# Design review: an antibody Fv against an HMA domain-containing protein

The starting design is an antibody Fv that sits against a largely helical face of an HMA (heavy-metal-associated) domain-containing protein. All structures and binding outcomes described here are computed rather than measured.

Target: MKKIKLLIDGMHCASCASNIERSVRKVPGVKEVSVSLMLKKGTVEAEDSVTPEELKKAVLRAGYKASVE

Starting design: VH: QVQLLESGGKLVKPGGSLRLSCAASGFTFDDNYMIWIRQAPGKGLEWISYISPVKGRAIYADSLMGRFTISRDNAKNSLYLQMNSLRTEDTAVYYCARDGLIRTPGGNLVYTFDHWGQGTLVTVSS VL: DIVMTQSPLSLPVTPGEPASISCRSSQSLLEKDGNSDLEWYLQKPGQSPQLLIYLASNRFSGVPDRFSGSGSGTDFTLKISRVEAEDAGVYYCMQDLKHPFTFGGGTKVEIK

Predicted structure:
Amino acid sequence: MKKIKLLIDGMHCASCASNIERSVRKVPGVKEVSVSLMLKKGTVEAEDSVTPEELKKAVLRAGYKASVE
Amino acid sequence: QVQLLESGGKLVKPGGSLRLSCAASGFTFDDNYMIWIRQAPGKGLEWISYISPVKGRAIYADSLMGRFTISRDNAKNSLYLQMNSLRTEDTAVYYCARDGLIRTPGGNLVYTFDHWGQGTLVTVSS
Amino acid sequence: DIVMTQSPLSLPVTPGEPASISCRSSQSLLEKDGNSDLEWYLQKPGQSPQLLIYLASNRFSGVPDRFSGSGSGTDFTLKISRVEAEDAGVYYCMQDLKHPFTFGGGTKVEIK
């Protein structure tokens, strides 16, 4: 298990955070995800095999942009 | 128009192997997570396996891990389920489904099994 | 795993009367935006399942407005305001908050 921290651009409402969490939770190997609207950050607990690129793609599928902290 | 068509279901003996296919059309297959779900005769729905569009990363129901392998061929718009060491309790109709993206009027996203194939029957019997 | 429990198991209904189906989850399905990750499916006799309701209360495209979903967190209800013959089948709830995604055991609606 590892923690990956994401910086997320474009969030303006609670739906934004939930949309990102729903998308990231779909990635195989993601255990937990928490997205903070106020901090513009996401914390992801995942299996070691999950890559930052997969997580960034999941955020992009939700309509937002992410980078790894 | 989204279409999913399963094939390959047949009668096999216990201990045998079988590969199911699901042909997809009417949507961008490469962008979608795909699912296998099964239903034993007279029983409820059981999620089996889930595969990502990226590198074919997969999750399996715990009871089936090690015997079944989900895979996809994005060039052929096809989803597969390789079933090994088949048991009588694997007798079921096997459905493929897509985990499709729906955006609500309120701006929320949902990923849900919005389209299912017709199913293909696998019978495991002596 | 999140356990989904449906009741009743079987629900005979007179045509034109309302029907109500319960689904309970072993963990909250509630998200920060106030929605719950709960779907309803109908499987008509001899057919594959079809999506009816997503996020607990939203009707999928083409679903008649006599179907409504309600509830939040752990307790959810599907209602049919006036049951029609084509509504017969098995209704399943499903959670997609966490892997593994899990279904309720089903509620068979029969027209008497």

Numbering is sequential along each chain and follows no antibody scheme. Binder residues are labelled VH or VL, and residues without a chain label belong to the target.

VL meets the helix carrying R22 and R25 with acidic residues from CDR-L1: VL E31 and VL D37 form salt bridges with both arginines, and VL D33 with R22. Nearby, K26 pairs with VH D99 and VL D96 amid several aromatic side chains. CDR-H2 covers the loop at P28, with VH R57 reaching S49, V50 and E54, while CDR-H1 and CDR-H3 meet R61 on another helix.

## Design 1: VL L97->W

VL L97, in CDR-L3, only grazes R25. Replacing it with tryptophan is predicted to improve binding, and this design becomes the running best.

The tryptophan lies against R25 and hydrogen-bonds to it through its own backbone, while VH D31 loses a backbone hydrogen bond to R61. Closer engagement of R25 probably accounts for the gain, though this comparison cannot separate the ring's contribution from the backbone's.

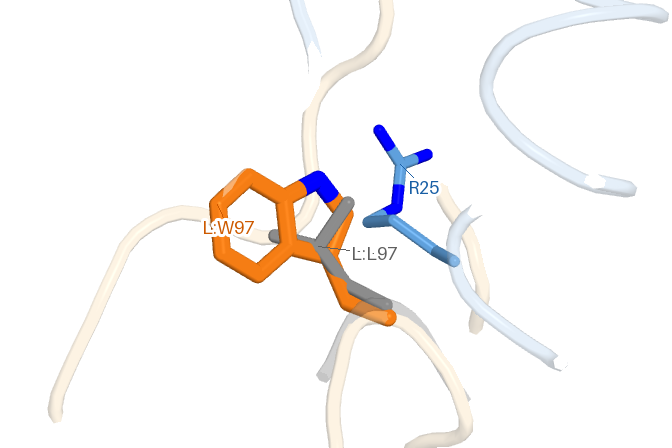
VL L97->W beside target R25, with the old side chain in gray, the new one in orange and the target in blue. Dashes in these pictures mark polar contacts in a single prediction; a bond that most other predictions lack is treated as absent in the text.

## Design 2: VH Y33->Q

In the running best, VH Y33 of CDR-H1 makes light contact with K26, V27, P28 and R61. With glutamine here, predicted binding is greatly reduced, and the tyrosine stays.

Glutamine still brushes K26, V27 and R61, but no longer P28. So small a change in contacts does not explain the size of the loss. The broad ring may fill space that a flexible amide cannot.

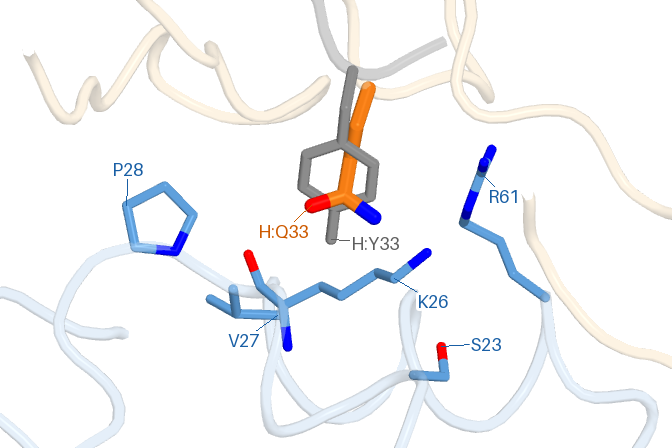
VH Y33->Q with target S23, K26, V27, P28 and R61.

## Design 3: VH Y50->T

VH Y50, in CDR-H2, rests against K26. Shortening it to threonine leaves predicted binding about the same, so the running best stands.

Threonine makes no lasting target contact, but VH Y33 now lies against P28, and VH N108 gains packing and a hydrogen bond with N19. These contacts may offset the loss, or the original ring may contribute little.

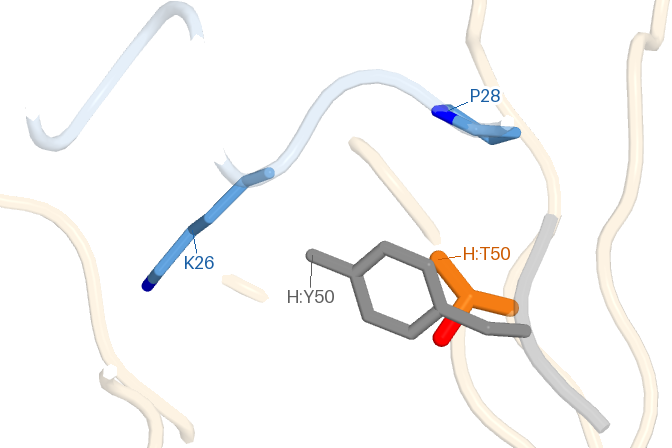
VH Y50->T with target K26 and P28.

## Design 4: VH Y111->L

This mutation puts leucine in place of VH Y111, a CDR-H3 residue that only skims K26 and R61 in the running best. Predicted binding is improved, and the leucine is carried forward alongside VL W97.

Leucine fits against both K26 and R61 and makes a backbone hydrogen bond to K26. VH L101 also settles against R61, while VH R57 loses its packing with P28. Lysine and arginine have hydrocarbon stems beneath their charged tips, and a compact aliphatic side chain may fit those stems better than tyrosine does here.

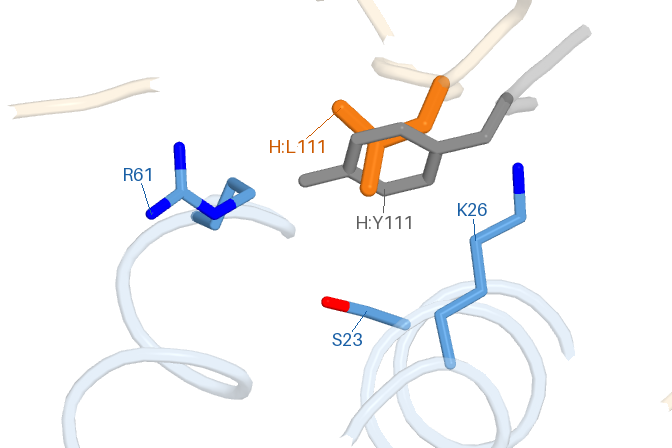
VH Y111->L with target S23, K26 and R61.

## Design 5: VL D33->F

VL D33, in CDR-L1, sits against S15 and S18 and forms a salt bridge with R22. Phenylalanine in its place is predicted to impair binding severely and is not kept.

The ring contacts A14, A17, S18 and E21, but cannot pair with R22. VL E31 also loses its packing with R22 and its salt bridge to R25. New hydrogen bonds appear, from VL E31 to S18 and from VL K32 to S34, yet the added contacts apparently cannot make up for the lost charge pairing.

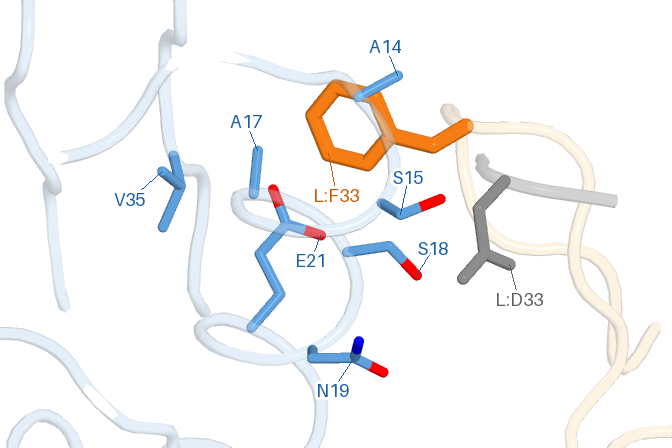
VL D33->F with nearby target residues, including A14, S15, A17, S18 and E21.

## Design 6: VH Y33->H

VH Y33, which now leans on R61, is changed to histidine. Predicted binding is sharply reduced, leaving the running best as it is.

Histidine makes only glancing contact with K26 and R61. Both VH L101 and VH L111 lose their packing against R61, and VH R57 moves a hydrogen bond from the backbone of P28 to that of S49. A smaller, more polar ring seems unable to support the packing around R61, so aromatic character alone is probably not enough.

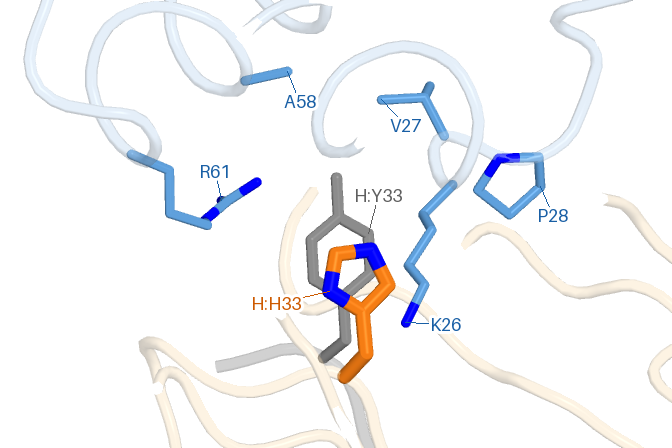
VH Y33->H with target K26, V27, P28, A58 and R61.

## Design 7: VL F101->Q

VL F101, in CDR-L3, is one of the rings lying against K26. Exchanging it for glutamine is predicted to improve binding, and the mutation joins the running best.

Glutamine hardly reaches K26. VH L111 also loses its backbone hydrogen bond to that lysine, and VL D96 loses its packing there, so the contacts do not explain the gain. One possibility is that a polar amide suits the charged surroundings of K26 and its aspartate partners better than a phenyl ring.

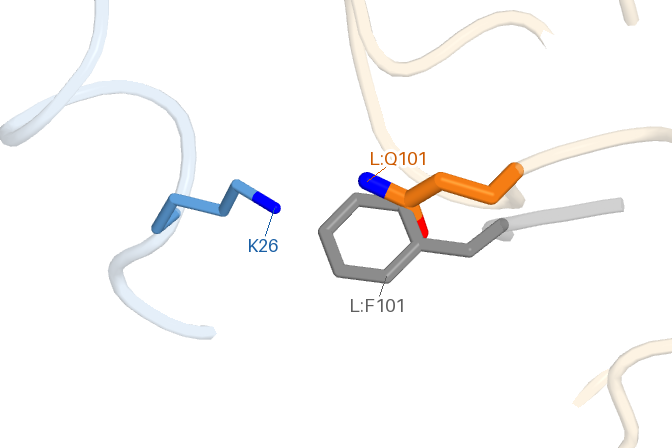
VL F101->Q beside target K26.

## Design 8: VL N35->W

VL N35, in CDR-L1, has only marginal contact with R22. With tryptophan there, predicted binding is essentially unchanged, and asparagine is retained.

Despite its size, tryptophan engages R22 no more closely. Hydrogen bonds from VH N108 to N19 and from the VL K32 backbone to S18 drop out. The position appears to tolerate bulk without turning it into useful contact.

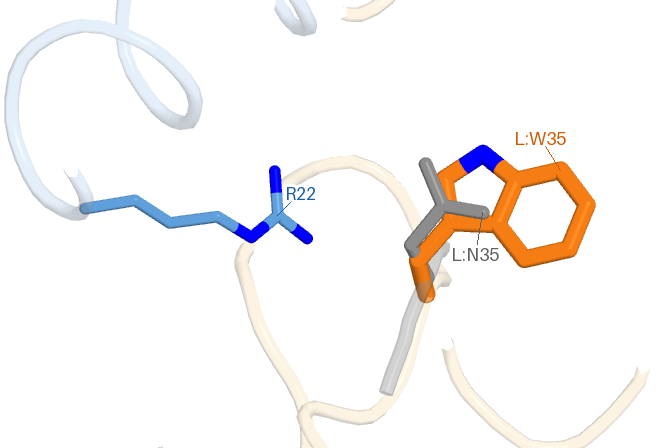
VL N35->W beside target R22.

## Design 9: VL D33->F

This substitution is now made in the background containing VL Q101. Here VL D33 lies against S15 and S18, makes a backbone hydrogen bond to S18 and pairs with R22. Predicted binding is reduced, and aspartate stays.

Phenylalanine contacts A14, A17 and S18 but loses both polar interactions. VL E31 gains a hydrogen bond to S18 and escapes the like charge of E21, yet again gives up its packing with R22 and its salt bridge to R25. A loss in both backgrounds suggests that pairing with these arginines matters more than added hydrophobic surface.

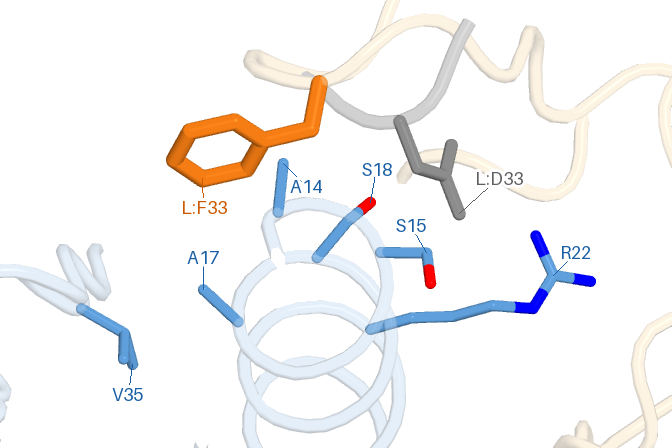
VL D33->F with target A14, S15, A17, S18, R22 and V35.

## Design 10: VL W97->Q

VL W97 lies along R25 and holds it with a backbone hydrogen bond. Changing it to glutamine has little effect on predicted binding, and the running best keeps tryptophan.

Glutamine preserves the hydrogen bond without the packing. Elsewhere, the salt bridge from VL E31 to R22 and the backbone bond from VL K32 to S18 are lost. The ring therefore looks dispensable. What tryptophan and glutamine share, and the original leucine lacks, is the backbone bond to R25, making it the likelier source of the earlier gain.

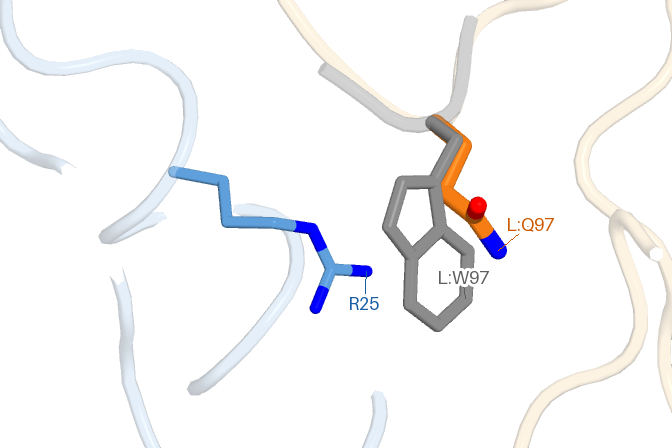
VL W97->Q beside target R25.

## Design 11: VH D31->T

Threonine replaces VH D31, a CDR-H1 residue in faint contact with R61. Predicted binding stays about level, and the mutation is not carried forward.

The threonine backbone hydrogen-bonds to R61, while VH Y33 loses its own hydrogen bond to that arginine. This may be an even trade, and the negative charge here seems to add little.

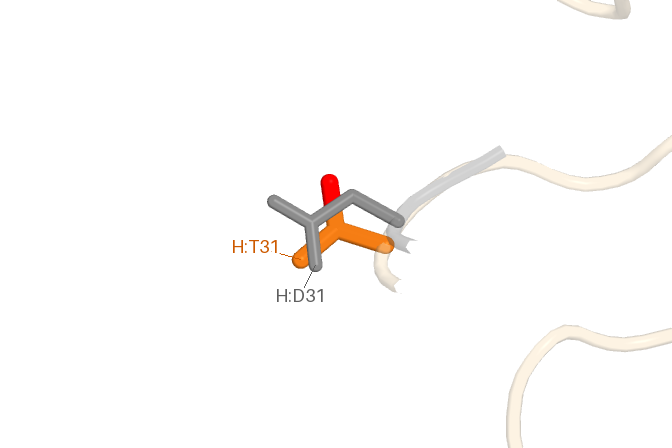
VH D31->T, with no target residue close enough to be drawn.

## Design 12: VL H99->W

VL H99, in CDR-L3, rests on K26 and hydrogen-bonds to its backbone. Tryptophan at this position is predicted to impair binding, so histidine remains.

The larger ring spreads over K26, P28 and G29, and a backbone-to-backbone bond with R25 replaces the bond to K26. VH Y50 loses its packing with K26, as does VH S52 with P28. VH Y33 gives up its hydrogen bond to R61 and engages P28 and E54. The extra bulk probably disturbs the way VH sits on this loop.

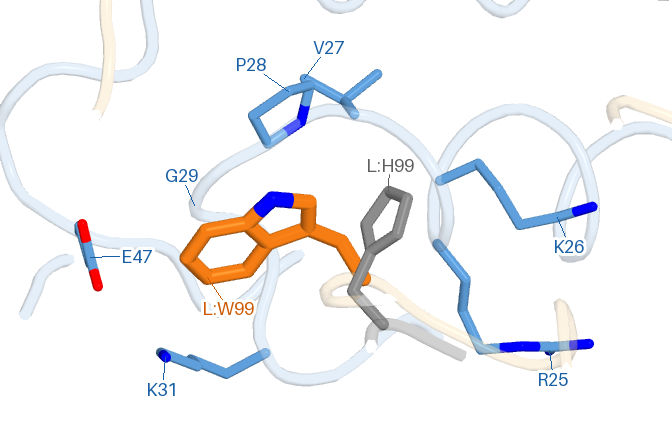
VL H99->W with nearby target residues, including R25, K26, P28 and G29.

## Design 13: VH Y33->G

VH Y33 now lies against both K26 and R61 and hydrogen-bonds to R61. Glycine removes the side chain altogether. Predicted binding is greatly reduced, and the design is set aside.

Glycine has no stable target contact. VH Y50 loses its packing with K26 and VH R57 with V50, and new contacts such as VH P53 against R61 evidently do not compensate. Together with the glutamine and histidine results, this suggests that the site depends on a large ring between K26 and R61.

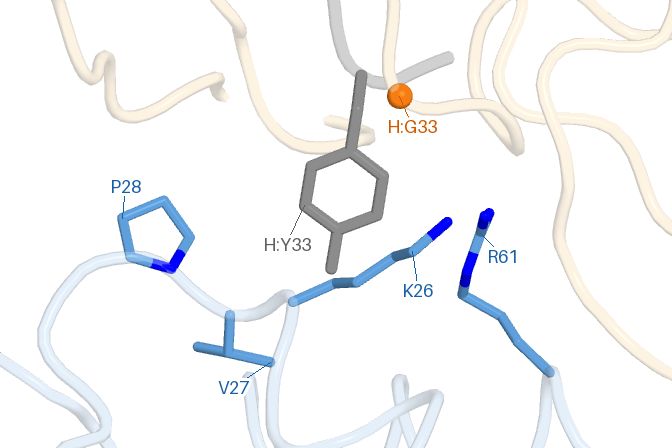
VH Y33->G with target K26, V27, P28 and R61.

## Design 14: VL K32->R

VL K32, in CDR-L1, forms a salt bridge with E21, hydrogen-bonds to the backbone of V35 and bonds to S18 through its own backbone. With arginine, predicted binding is much the same, so lysine stays.

Arginine keeps the E21 and V35 interactions and loses the bond to S18. Either positive side chain seems able to serve this spot between the target's helix and strand.

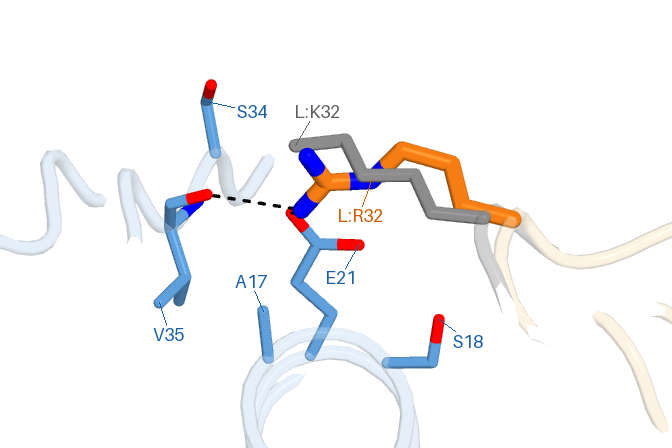
VL K32->R with target A17, S18, E21, S34 and V35.

## Design 15: VH L109->N

VH L109, in CDR-H3, only brushes N19 and R61 in the running best. Asparagine makes no appreciable difference to predicted binding and is not adopted.

It does add a hydrogen bond to the backbone of R61. Such a bond may do little more than replace those that both groups would otherwise make with water.

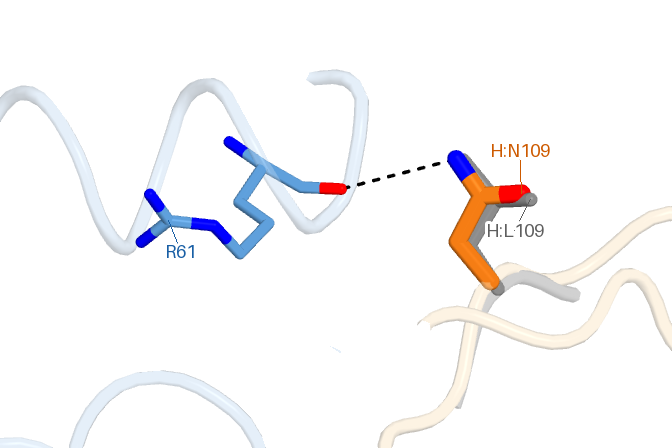
VH L109->N beside target R61.

## The overall best: VL L97->W + VH Y111->L + VL F101->Q

Design 7 is the overall best. Its predicted binding is greatly improved over the start, and its interface is modelled with confidence.

Final design: VH: QVQLLESGGKLVKPGGSLRLSCAASGFTFDDNYMIWIRQAPGKGLEWISYISPVKGRAIYADSLMGRFTISRDNAKNSLYLQMNSLRTEDTAVYYCARDGLIRTPGGNLVLTFDHWGQGTLVTVSS VL: DIVMTQSPLSLPVTPGEPASISCRSSQSLLEKDGNSDLEWYLQKPGQSPQLLIYLASNRFSGVPDRFSGSGSGTDFTLKISRVEAEDAGVYYCMQDWKHPQTFGGGTKVEIK

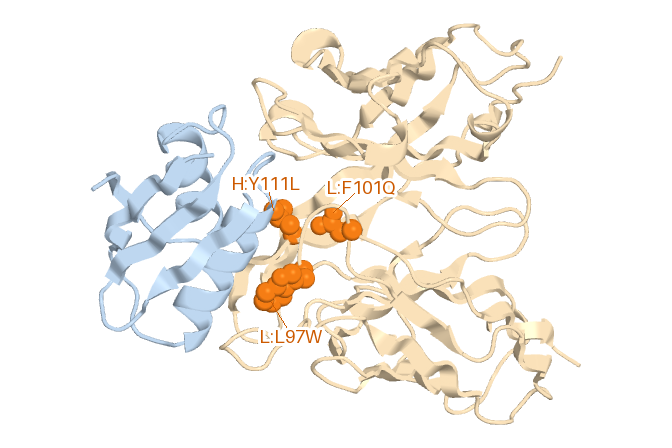
The whole final complex, with the target in pale blue, the binder in pale orange and the side chains that differ from the start as orange spheres.

## What this target wants from a binder

The predictions favor acidic partners for the target's basic helix: VL E31, VL D33 and VL D37 around R22 and R25, and VH D99 and VL D96 at K26. Of these, only VL D33 is tested by mutation, so the case for the rest comes from modelled contacts, as it does for VH R57 at E54. Opposite E21, VL position 32 takes lysine or arginine about equally well.

Between K26 and R61, the predictions favor tyrosine at VH position 33 and leucine over tyrosine at VH position 111. In CDR-L3 of VL, they favor histidine at 99, glutamine over phenylalanine at 101, and tryptophan or glutamine at 97, both of which allow a backbone bond to R25. The substitutions tried at VH positions 31, 50 and 109 and VL position 35 make little predicted difference.

The predictions argue against shrinking VH Y33, trading the charge of VL D33 for a hydrophobic ring, or enlarging VL H99 to tryptophan. In the latter two cases, a bigger side chain reaches new parts of the target, yet established polar contacts are lost and predicted binding is reduced.